A methionine on a helix of the target, with leucines and alanines around it and charged residues farther out, marks the site that this nanobody faces. The target is a GIY-YIG domain-containing protein from unclassified Elusimicrobiota.

Target sequence: MFRIILSERRYRFQPEALRAHAPRRPGVYLLLAGDGGAPKVLYVGAAIPGRGETVYAALAGHLMGNLRPNKTDLLKHARDLYFEFLAEADVSAPEDYLDIAGALAARTPPCIKPPGKGLASGRYDSVSLEVS

Starting nanobody: QVKLQESGGGLVQPGESLTLSCAVSVRISSIFIMGWYRQAPGKQREMVASIFNDSDPFYLDSVKGRFTVSRDNTKNTVKLQMNSLKPEDTAIYYCNAERVSPFKSAEYWGQGTQVTVSS

This is the structural model for those sequences.
Amino acid sequence: MFRIILSERRYRFQPEALRAHAPRRPGVYLLLAGDGGAPKVLYVGAAIPGRGETVYAALAGHLMGNLRPNKTDLLKHARDLYFEFLAEADVSAPEDYLDIAGALAARTPPCIKPPGKGLASGRYDSVSLEVS
Amino acid sequence: QVKLQESGGGLVQPGESLTLSCAVSVRISSIFIMGWYRQAPGKQREMVASIFNDSDPFYLDSVKGRFTVSRDNTKNTVKLQMNSLKPEDTAIYYCNAERVSPFKSAEYWGQGTQVTVSS
């Protein structure tokens, strides 16, 4: 079981909000559709420690089209785009972020699945989350 | 290594215009976020304008309608057209480039160019 804290709020998926709020550190992020009800998860991704990766650079890549889904792909599913990220997590290994992302995706299946094998390290038979 | 060199700063009267230029030592491609920041004495550095790839530029509210950022990828330059200059625009202006690759980024800064609007 991983104890996690998500970002205080959902931020608009726009250049200013990315620069102001997206962490320049590894972690897990979500791309979300609109509001006015339960938010729809469009995509879940992870930036892995030890690889020089950051949530900010991943989100910027999605916005600029360096990563799929890009903004065009996301707008096929929603008019209004937002992001959230993992503020804190009780991880013991860098790969644990993949398992956290996979567990988040299992809770609310994203409209767009990550390419390849997806979000699992293979280190655990099952993954559960305690969200604060 | 990306190197940035600003030019076009100077001393002007209120209401006049200046064009800042930033020469970039490498080809500017769609993976670069280009921007202009400024820092006045005793104040924190603030973003003035930013341009993501081909998307609409972002501008600081106090410069909207007066400043225009543009990039010319064939000449490897970024420009800031500053119209209707005010004494409050007096600052050192810095060019910024951020290279975004999958999951990674690197940020580069120029040395800055002084803009002074006399009163």
């Amino acid at each position: 079981m991983f104890r996690i804290i998500l970002s205080e709020r959902r931020y608009r998926f726009q250049p200013e909000a990315l620069r102001a709020h997206a962490p320049r550190r590894p972690g897990v992020y979500l791309l979300l559709a609109g509001d006015g009800g339960a938010p729809k998860v469009l995509y879940v991704g992870a930036a892995i420690p030890g690889r020089g990766e950051t949530v900010y650079a991943a989100l910027a890549g999605h916005l600029m089209g360096n990563l799929r889904p890009n903004k065009t792909d996301l707008l096929k599913h929603a008019r209004d785009l937002y992001f959230e990220f993992l503020a804190e997590a009780d991880v013991s290994a860098p790969e644990d972020y993949l398992d956290i992302a996979g567990a988040l995706a299992a809770r609310t299946p994203p409209c767009i699945k990550p390419p390849g094998k997806g979000l699992a390290s293979g280190r655990y038979d099952s993954v559960s989350l305690e969200v604060s | 290594q990306v190197k940035l060199q600003e030019s076009g700063g100077g001393l002007v009267q209120p209401g006049e215009s200046l064009t800042l230029s930033c020469a970039v030592s490498v080809r500017i491609s769609s993976i670069f976020i280009m921007g202009w920041y400024r820092q006045a004495p005793g104040k924190q550095r603030e973003m003035v304008a930013s341009i993501f790839n081909d998307s609409d530029p972002f501008y600081l509210d106090s410069v909207k309608g007066r400043f225009t950022v543009s990039r010319d990828n064939t000449k490897n330059t970024v420009k800031l057209q500053m119209n209707s200059l005010k004494p409050e625009d007096t600052a050192i202006y810095y060019c910024n480039a951020e290279r975004v690759s999958p999951f990674k980024s690197a940020e580069y800064w120029g040395q800055g160019t002084q803009v002074t609007v006399s009163s």

Every structure here is computed, and every verdict on binding is inferred from those models, with nothing measured. Residues are numbered sequentially along each chain, not by an antibody scheme.

At the start, that methionine, target M64, lies against binder I33, F52 and V100, one from each CDR loop. Binder E98 forms a salt bridge with target R24, while binder F103 and K104 meet the target loop running from R51 to T54. Each round makes one mutation in the template, meaning the best design so far.

## Round 1: N53Y

Problem: Does N53Y, in the binder's CDR2, leave the target bound more firmly than the template does?

Solution: No, it is predicted to hold about as firmly. The asparagine only grazes target M64, and the tyrosine finds no lasting contact, so little is lost or gained. The template stays.

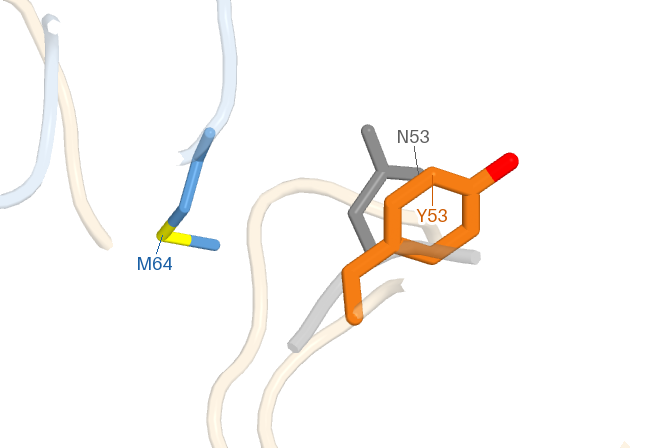
Binder mutation N53Y beside target M64, with the old side chain in gray, the new one in orange and target residues in blue. Dashes in these pictures mark polar contacts in a single prediction; the text goes by what most predictions agree on, which may be fewer bonds.

## Round 2: F103D

Problem: Would ordering F103D, in CDR3, give us a better binder than we have now?

Solution: No, a worse one, by prediction. The phenylalanine rests against target A47, E53, A58 and L67, and its backbone hydrogen-bonds to that of target T54. With aspartate, the complex cannot be modelled reliably. A likely cause is that a broad nonpolar ring gives way to a short acid next to the target's acidic E53. F103 is retained.

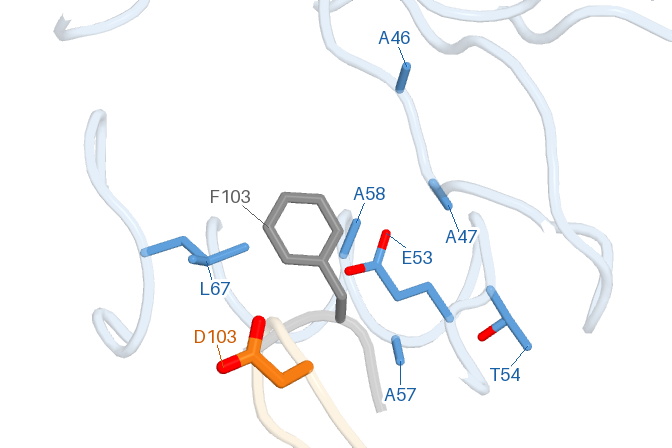
F103D laid onto the template's pose, with target A46, A47, E53, T54, A57, A58 and L67.

## Round 3: I31V

Problem: Would the CDR1 variant I31V bind more weakly than the template, or more strongly?

Solution: Probably neither; the predictions are roughly equal. Isoleucine and valine both just brush target M64 and N66, so trimming one carbon seems to remove nothing important. The mutation is set aside.

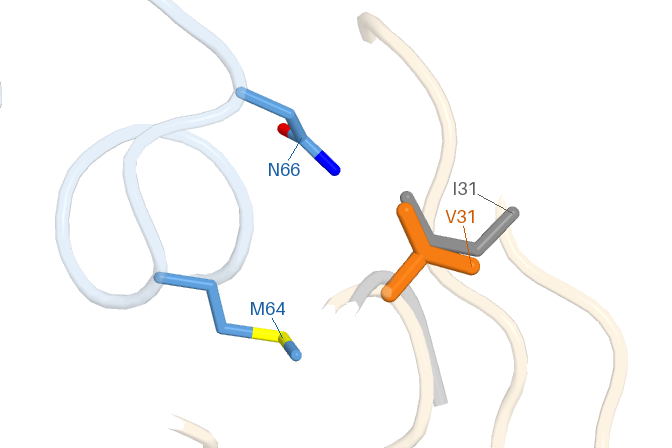
I31V near target M64 and N66.

## Round 4: S50G

Problem: What is your call on S50G, in CDR2: keep, cut or indifferent?

Solution: Cut; predicted binding worsens greatly. Binder S50 has no stable contact with the target, yet the glycine variant has no dependable binding pose. The contacts do not explain this. Perhaps the serine supports the nanobody's own structure at the base of CDR2, which glycine could loosen.

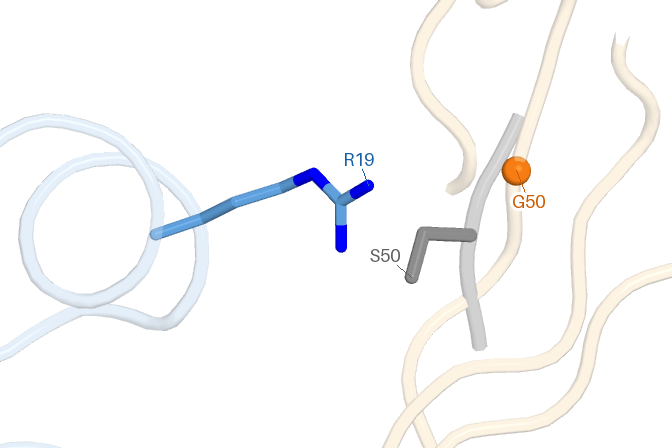
S50G with target R19.

## Round 5: S101W

Problem: Suppose we introduce S101W into CDR3. What happens to binding?

Solution: Modelled binding stays put. Serine skims target A57, and tryptophan, for all its size, only skims target A57 and N66. A large ring presumably helps only where there is a surface to bury it against. The template is unchanged.

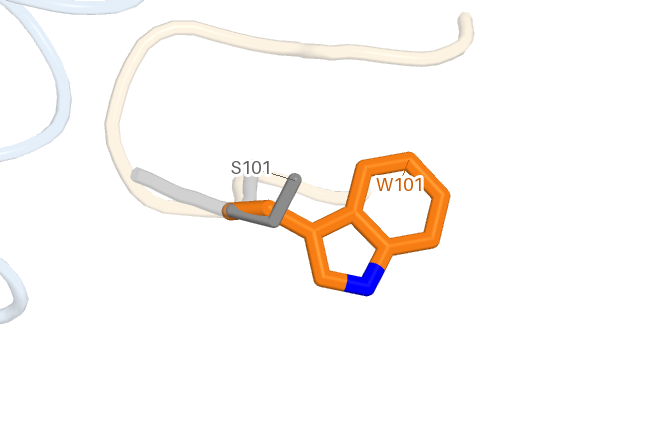
S101W, with no target residue near enough to be drawn.

## Round 6: S30T

Problem: Does S30T, in CDR1, compromise recognition of the target?

Solution: No, recognition is predicted to be essentially unaffected. Threonine keeps the hydroxyl and adds a methyl group, but like serine it makes only glancing contact with target M64. We stay with S30.

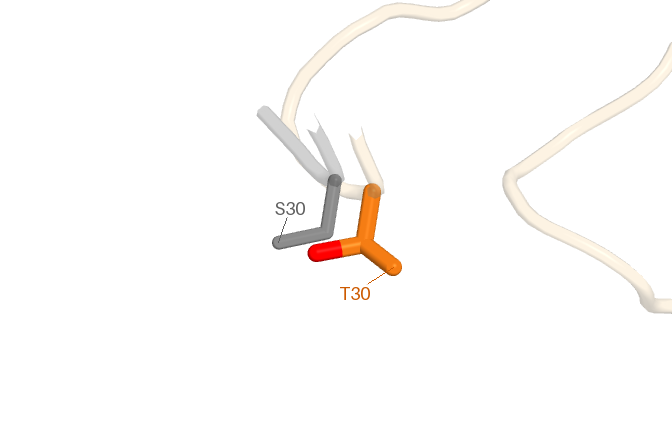
S30T, with no target residue within drawing range.

## Round 7: S50K

Problem: What do you think: with S50K in CDR2, is the target held more firmly than by the template?

Solution: No, far less firmly, according to the prediction. Serine has no regular partner on the target, and the lysine variant cannot be placed with confidence, so again the contacts give no answer. Both removing the side chain and substituting a long, charged one do harm, which suggests a structural role suited to a small residue like serine. S50 stays.

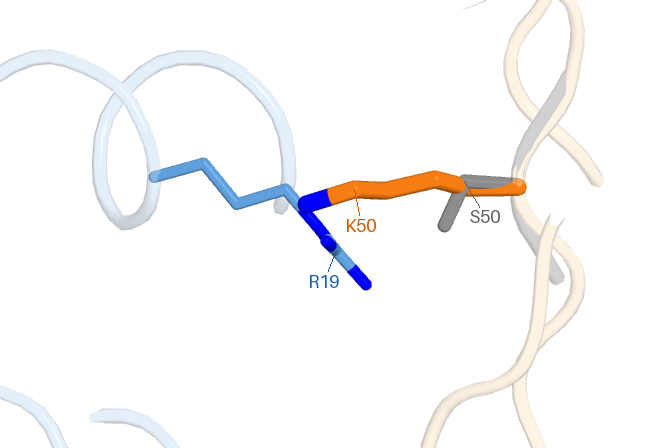
S50K laid onto the template's pose, with target R19.

## Round 8: P102G

Problem: Would we get a better binder by ordering P102G, in CDR3?

Solution: Yes, a better binder is predicted. Proline leans on target L67, whereas glycine makes no lasting contact, so the gain is not explained by new packing. Proline restricts the backbone and glycine frees it, which may let the loop settle more comfortably around binder F103. P102G enters the template.

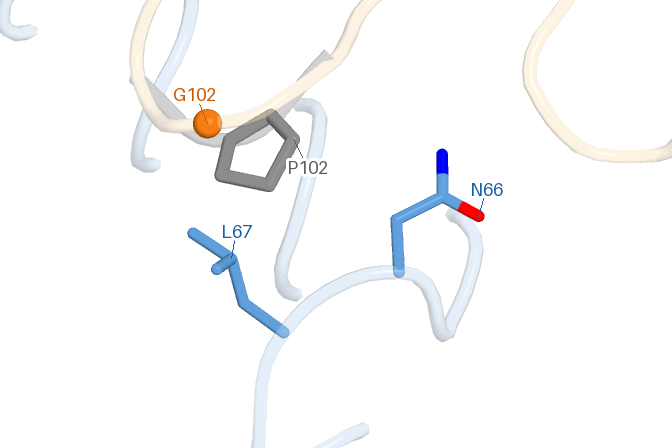
P102G beside target N66 and L67.

## Round 9: I31Q

Problem: Is I31Q, in CDR1, likely to bind more weakly or more strongly than the new template?

Solution: Probably neither; computed binding is about level. Glutamine grazes target M64 and N66 as isoleucine does. Since a smaller nonpolar residue and a polar one both make little difference, binder position 31 looks peripheral. I31 remains.

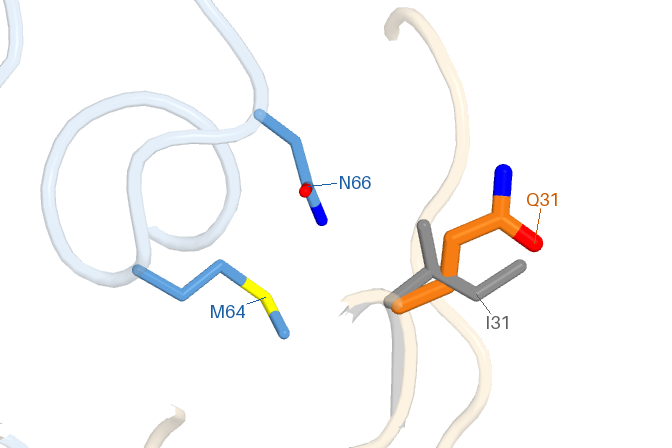
I31Q near target M64 and N66.

## Round 10: N53Y with G102

Problem: Make a call on N53Y, now that the template carries G102: keep, cut or indifferent?

Solution: Indifferent; predicted binding is flat. In this template, binder N53 lies against target M64 and hydrogen-bonds to its backbone, while tyrosine merely brushes it. Elsewhere, binder V100 loses its contact with M64 and binder K104 gains one with target E53. These shifts may offset each other, or may simply matter little. The template keeps N53.

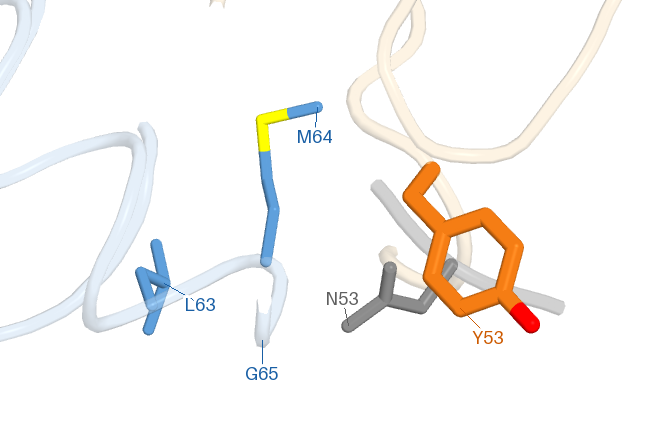
N53Y with target L63, M64 and G65.

## Round 11: F103L

Problem: If F103L goes into CDR3, what happens to binding?

Solution: It is expected to stay about where it is. Here the phenylalanine contacts target Y29, E53, A58 and L67. Leucine gives up Y29 but keeps the others, along with the backbone hydrogen bond to target T54. Set beside the aspartate result, this suggests that nonpolar bulk matters more than aromaticity. F103 stays in the template.

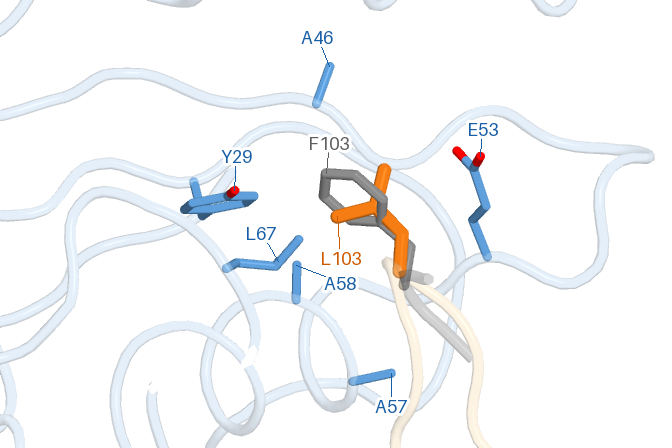
F103L among target Y29, A46, E53, A57, A58 and L67.

## Round 12: F58K

Problem: Is recognition of the target compromised by F58K, in CDR2?

Solution: No, predicted recognition improves. Both side chains lie against target E16, but lysine brings a positive charge, a plausible advantage beside a glutamate. The interface also shifts: binder F32 gains contact with target P15, A60 and L63, while binder I33 leaves target M64 and binder M47 leaves target R19. The gain could come from the charge, the repacking or both. F58K joins P102G in the template.

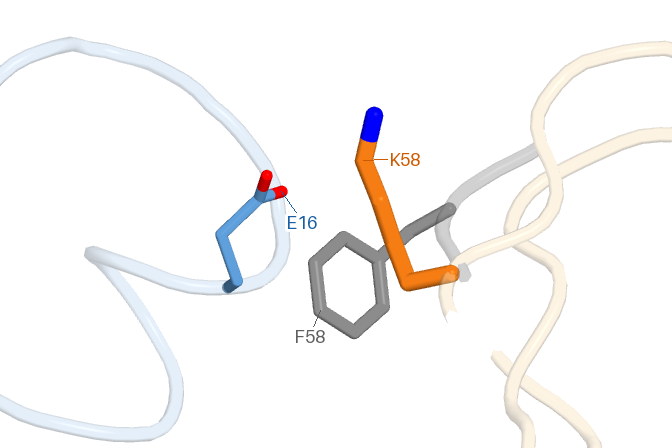
F58K beside target E16.

## Round 13: F103Y

Problem: Would you say that F103Y, in CDR3, leaves the target more firmly bound?

Solution: No, about as firmly, in the model. Tyrosine reproduces the phenylalanine's contacts with target A47, E53, A58 and L67, and the backbone hydrogen bond to target T54 survives. The ring seems to do the same job, with no evident benefit from the hydroxyl. The template does not change.

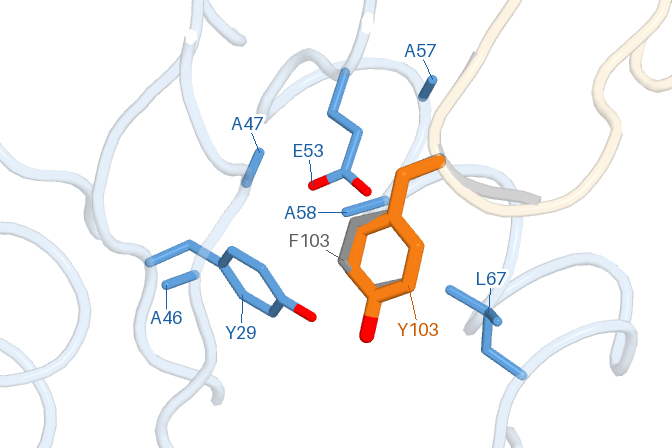
F103Y among target Y29, A46, A47, E53, A57, A58 and L67.

## Round 14: N53F

Problem: Would ordering N53F, in CDR2, improve on the binder we have?

Solution: Yes, the prediction is a better binder. In this template N53 has no persistent target contact, whereas phenylalanine settles against target L63 and M64. Binder F32 and F52 both give up L63, and F52 picks up target E16 and R19.

A nonpolar ring plausibly suits this leucine and methionine patch. Tyrosine brought no gain here, perhaps because its hydroxyl is costly to bury, but it was tried in earlier templates, so the comparison is imperfect. N53F is carried forward.

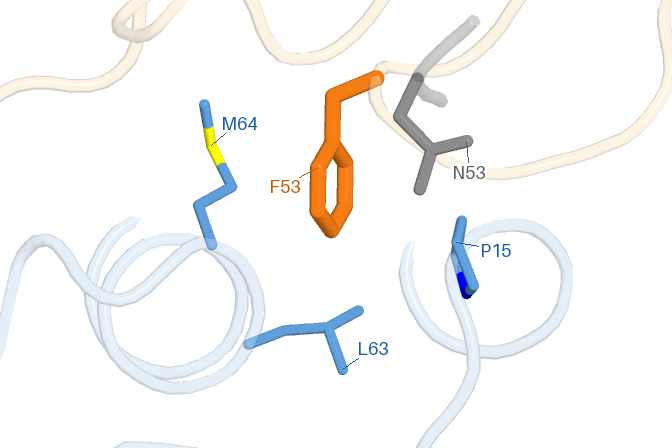
N53F with target P15, L63 and M64.

## Round 15: S101E

Problem: Weaker or stronger: how would the CDR3 variant S101E bind, relative to the template?

Solution: Probably neither; predicted strength is roughly equal. Neither serine nor glutamate holds a contact with the target, which may be why binder position 101 accepts a charge as readily as a bulky ring. S101 remains.

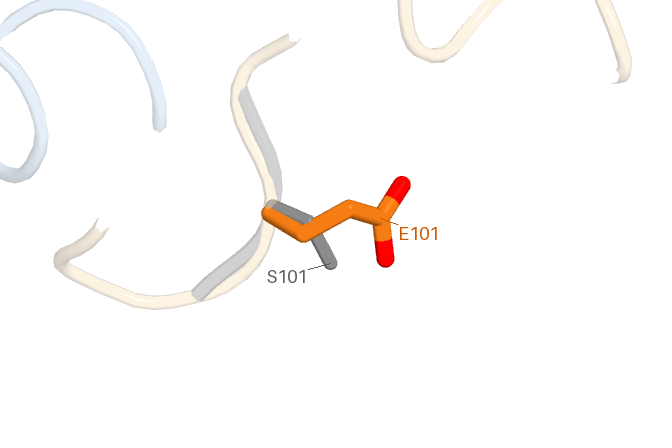
S101E, with no target residue close enough to appear.

## Round 16: S30F

Problem: Keep, cut or indifferent: where do you put S30F, in CDR1?

Solution: Cut; computed binding worsens. Serine lightly touches target M64 and N66, and phenylalanine only grazes M64. Binder F32 regains target L63, but binder E98 loses a salt bridge that it makes with target R19 in this template. Since the smaller threonine was tolerated earlier, the bulky ring may be nudging the interface at the expense of that charge pair.

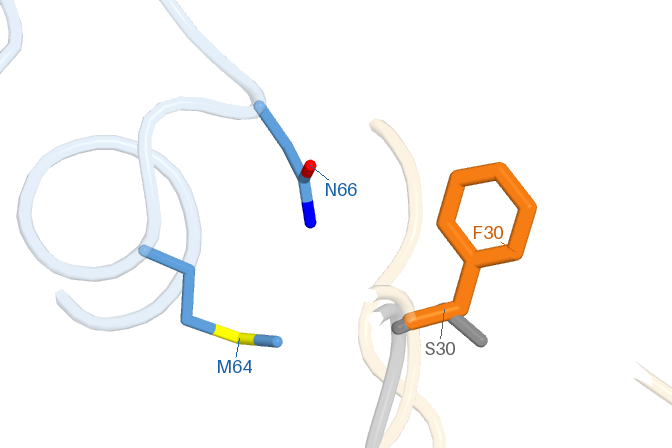
S30F near target M64 and N66.

## Round 17: S29T

Problem: Say we introduce S29T into CDR1. What does binding do?

Solution: It holds steady in the prediction. Serine and threonine both make only faint contact with target M64 and N66, and the added methyl group apparently finds nothing more. The template stands.

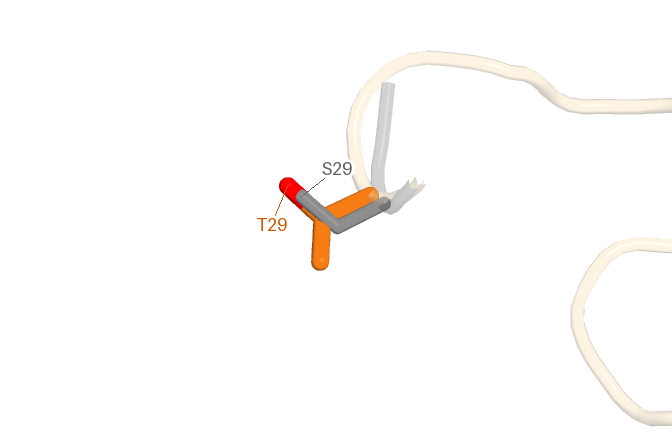
S29T, with no target residue near enough to show.

## The resulting design

The best design carries N53F, F58K and P102G. It is predicted to bind far better than the starting nanobody, and its interface is modelled with confidence.

Final sequence: QVKLQESGGGLVQPGESLTLSCAVSVRISSIFIMGWYRQAPGKQREMVASIFFDSDPKYLDSVKGRFTVSRDNTKNTVKLQMNSLKPEDTAIYYCNAERVSGFKSAEYWGQGTQVTVSS

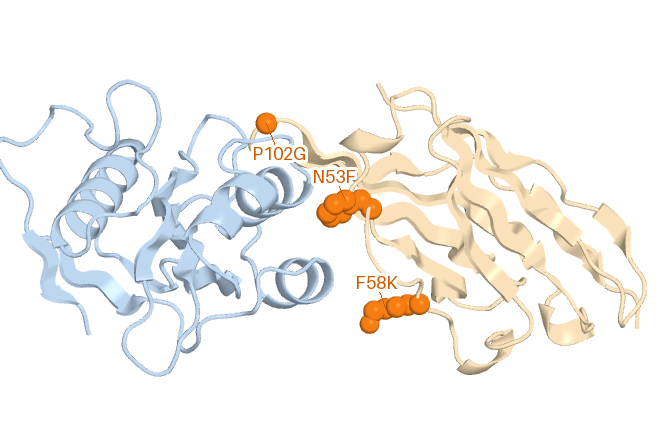
The whole final complex, with the target in pale blue, the binder in pale orange and the mutations N53F, F58K and P102G as orange spheres.

## What this target wants

The predictions favor nonpolar cover around target M64. In the final model, binder F32 lies against target P15, L18, Y56, A60 and M64, binder F53 covers target L63 and M64, and binder V100 meets target A57, A60 and M64. Binder F52 extends this surface to target P15, E16 and R19.

Around that patch, the models favor complementary charges. Binder K58 forms a salt bridge with target E16, and binder E98 pairs with target R19 and R24 while hydrogen-bonding to target Y56. Binder K104 hydrogen-bonds to the backbone of target R51. The roles of binder F32, F52, E98, V100 and K104 rest on modelled contacts alone, since none was mutated.

In CDR3, the predictions prefer glycine to proline at 102 and call for a large, mostly nonpolar side chain at 103, where phenylalanine, leucine and tyrosine all serve and all keep the backbone bond to target T54. Binder positions 29, 31 and 101 are indifferent to the mutations tried. The predictions argue against aspartate at 103, phenylalanine at 30 and, most strongly, glycine or lysine in place of S50, even though that serine makes no lasting contact with the target in the starting model.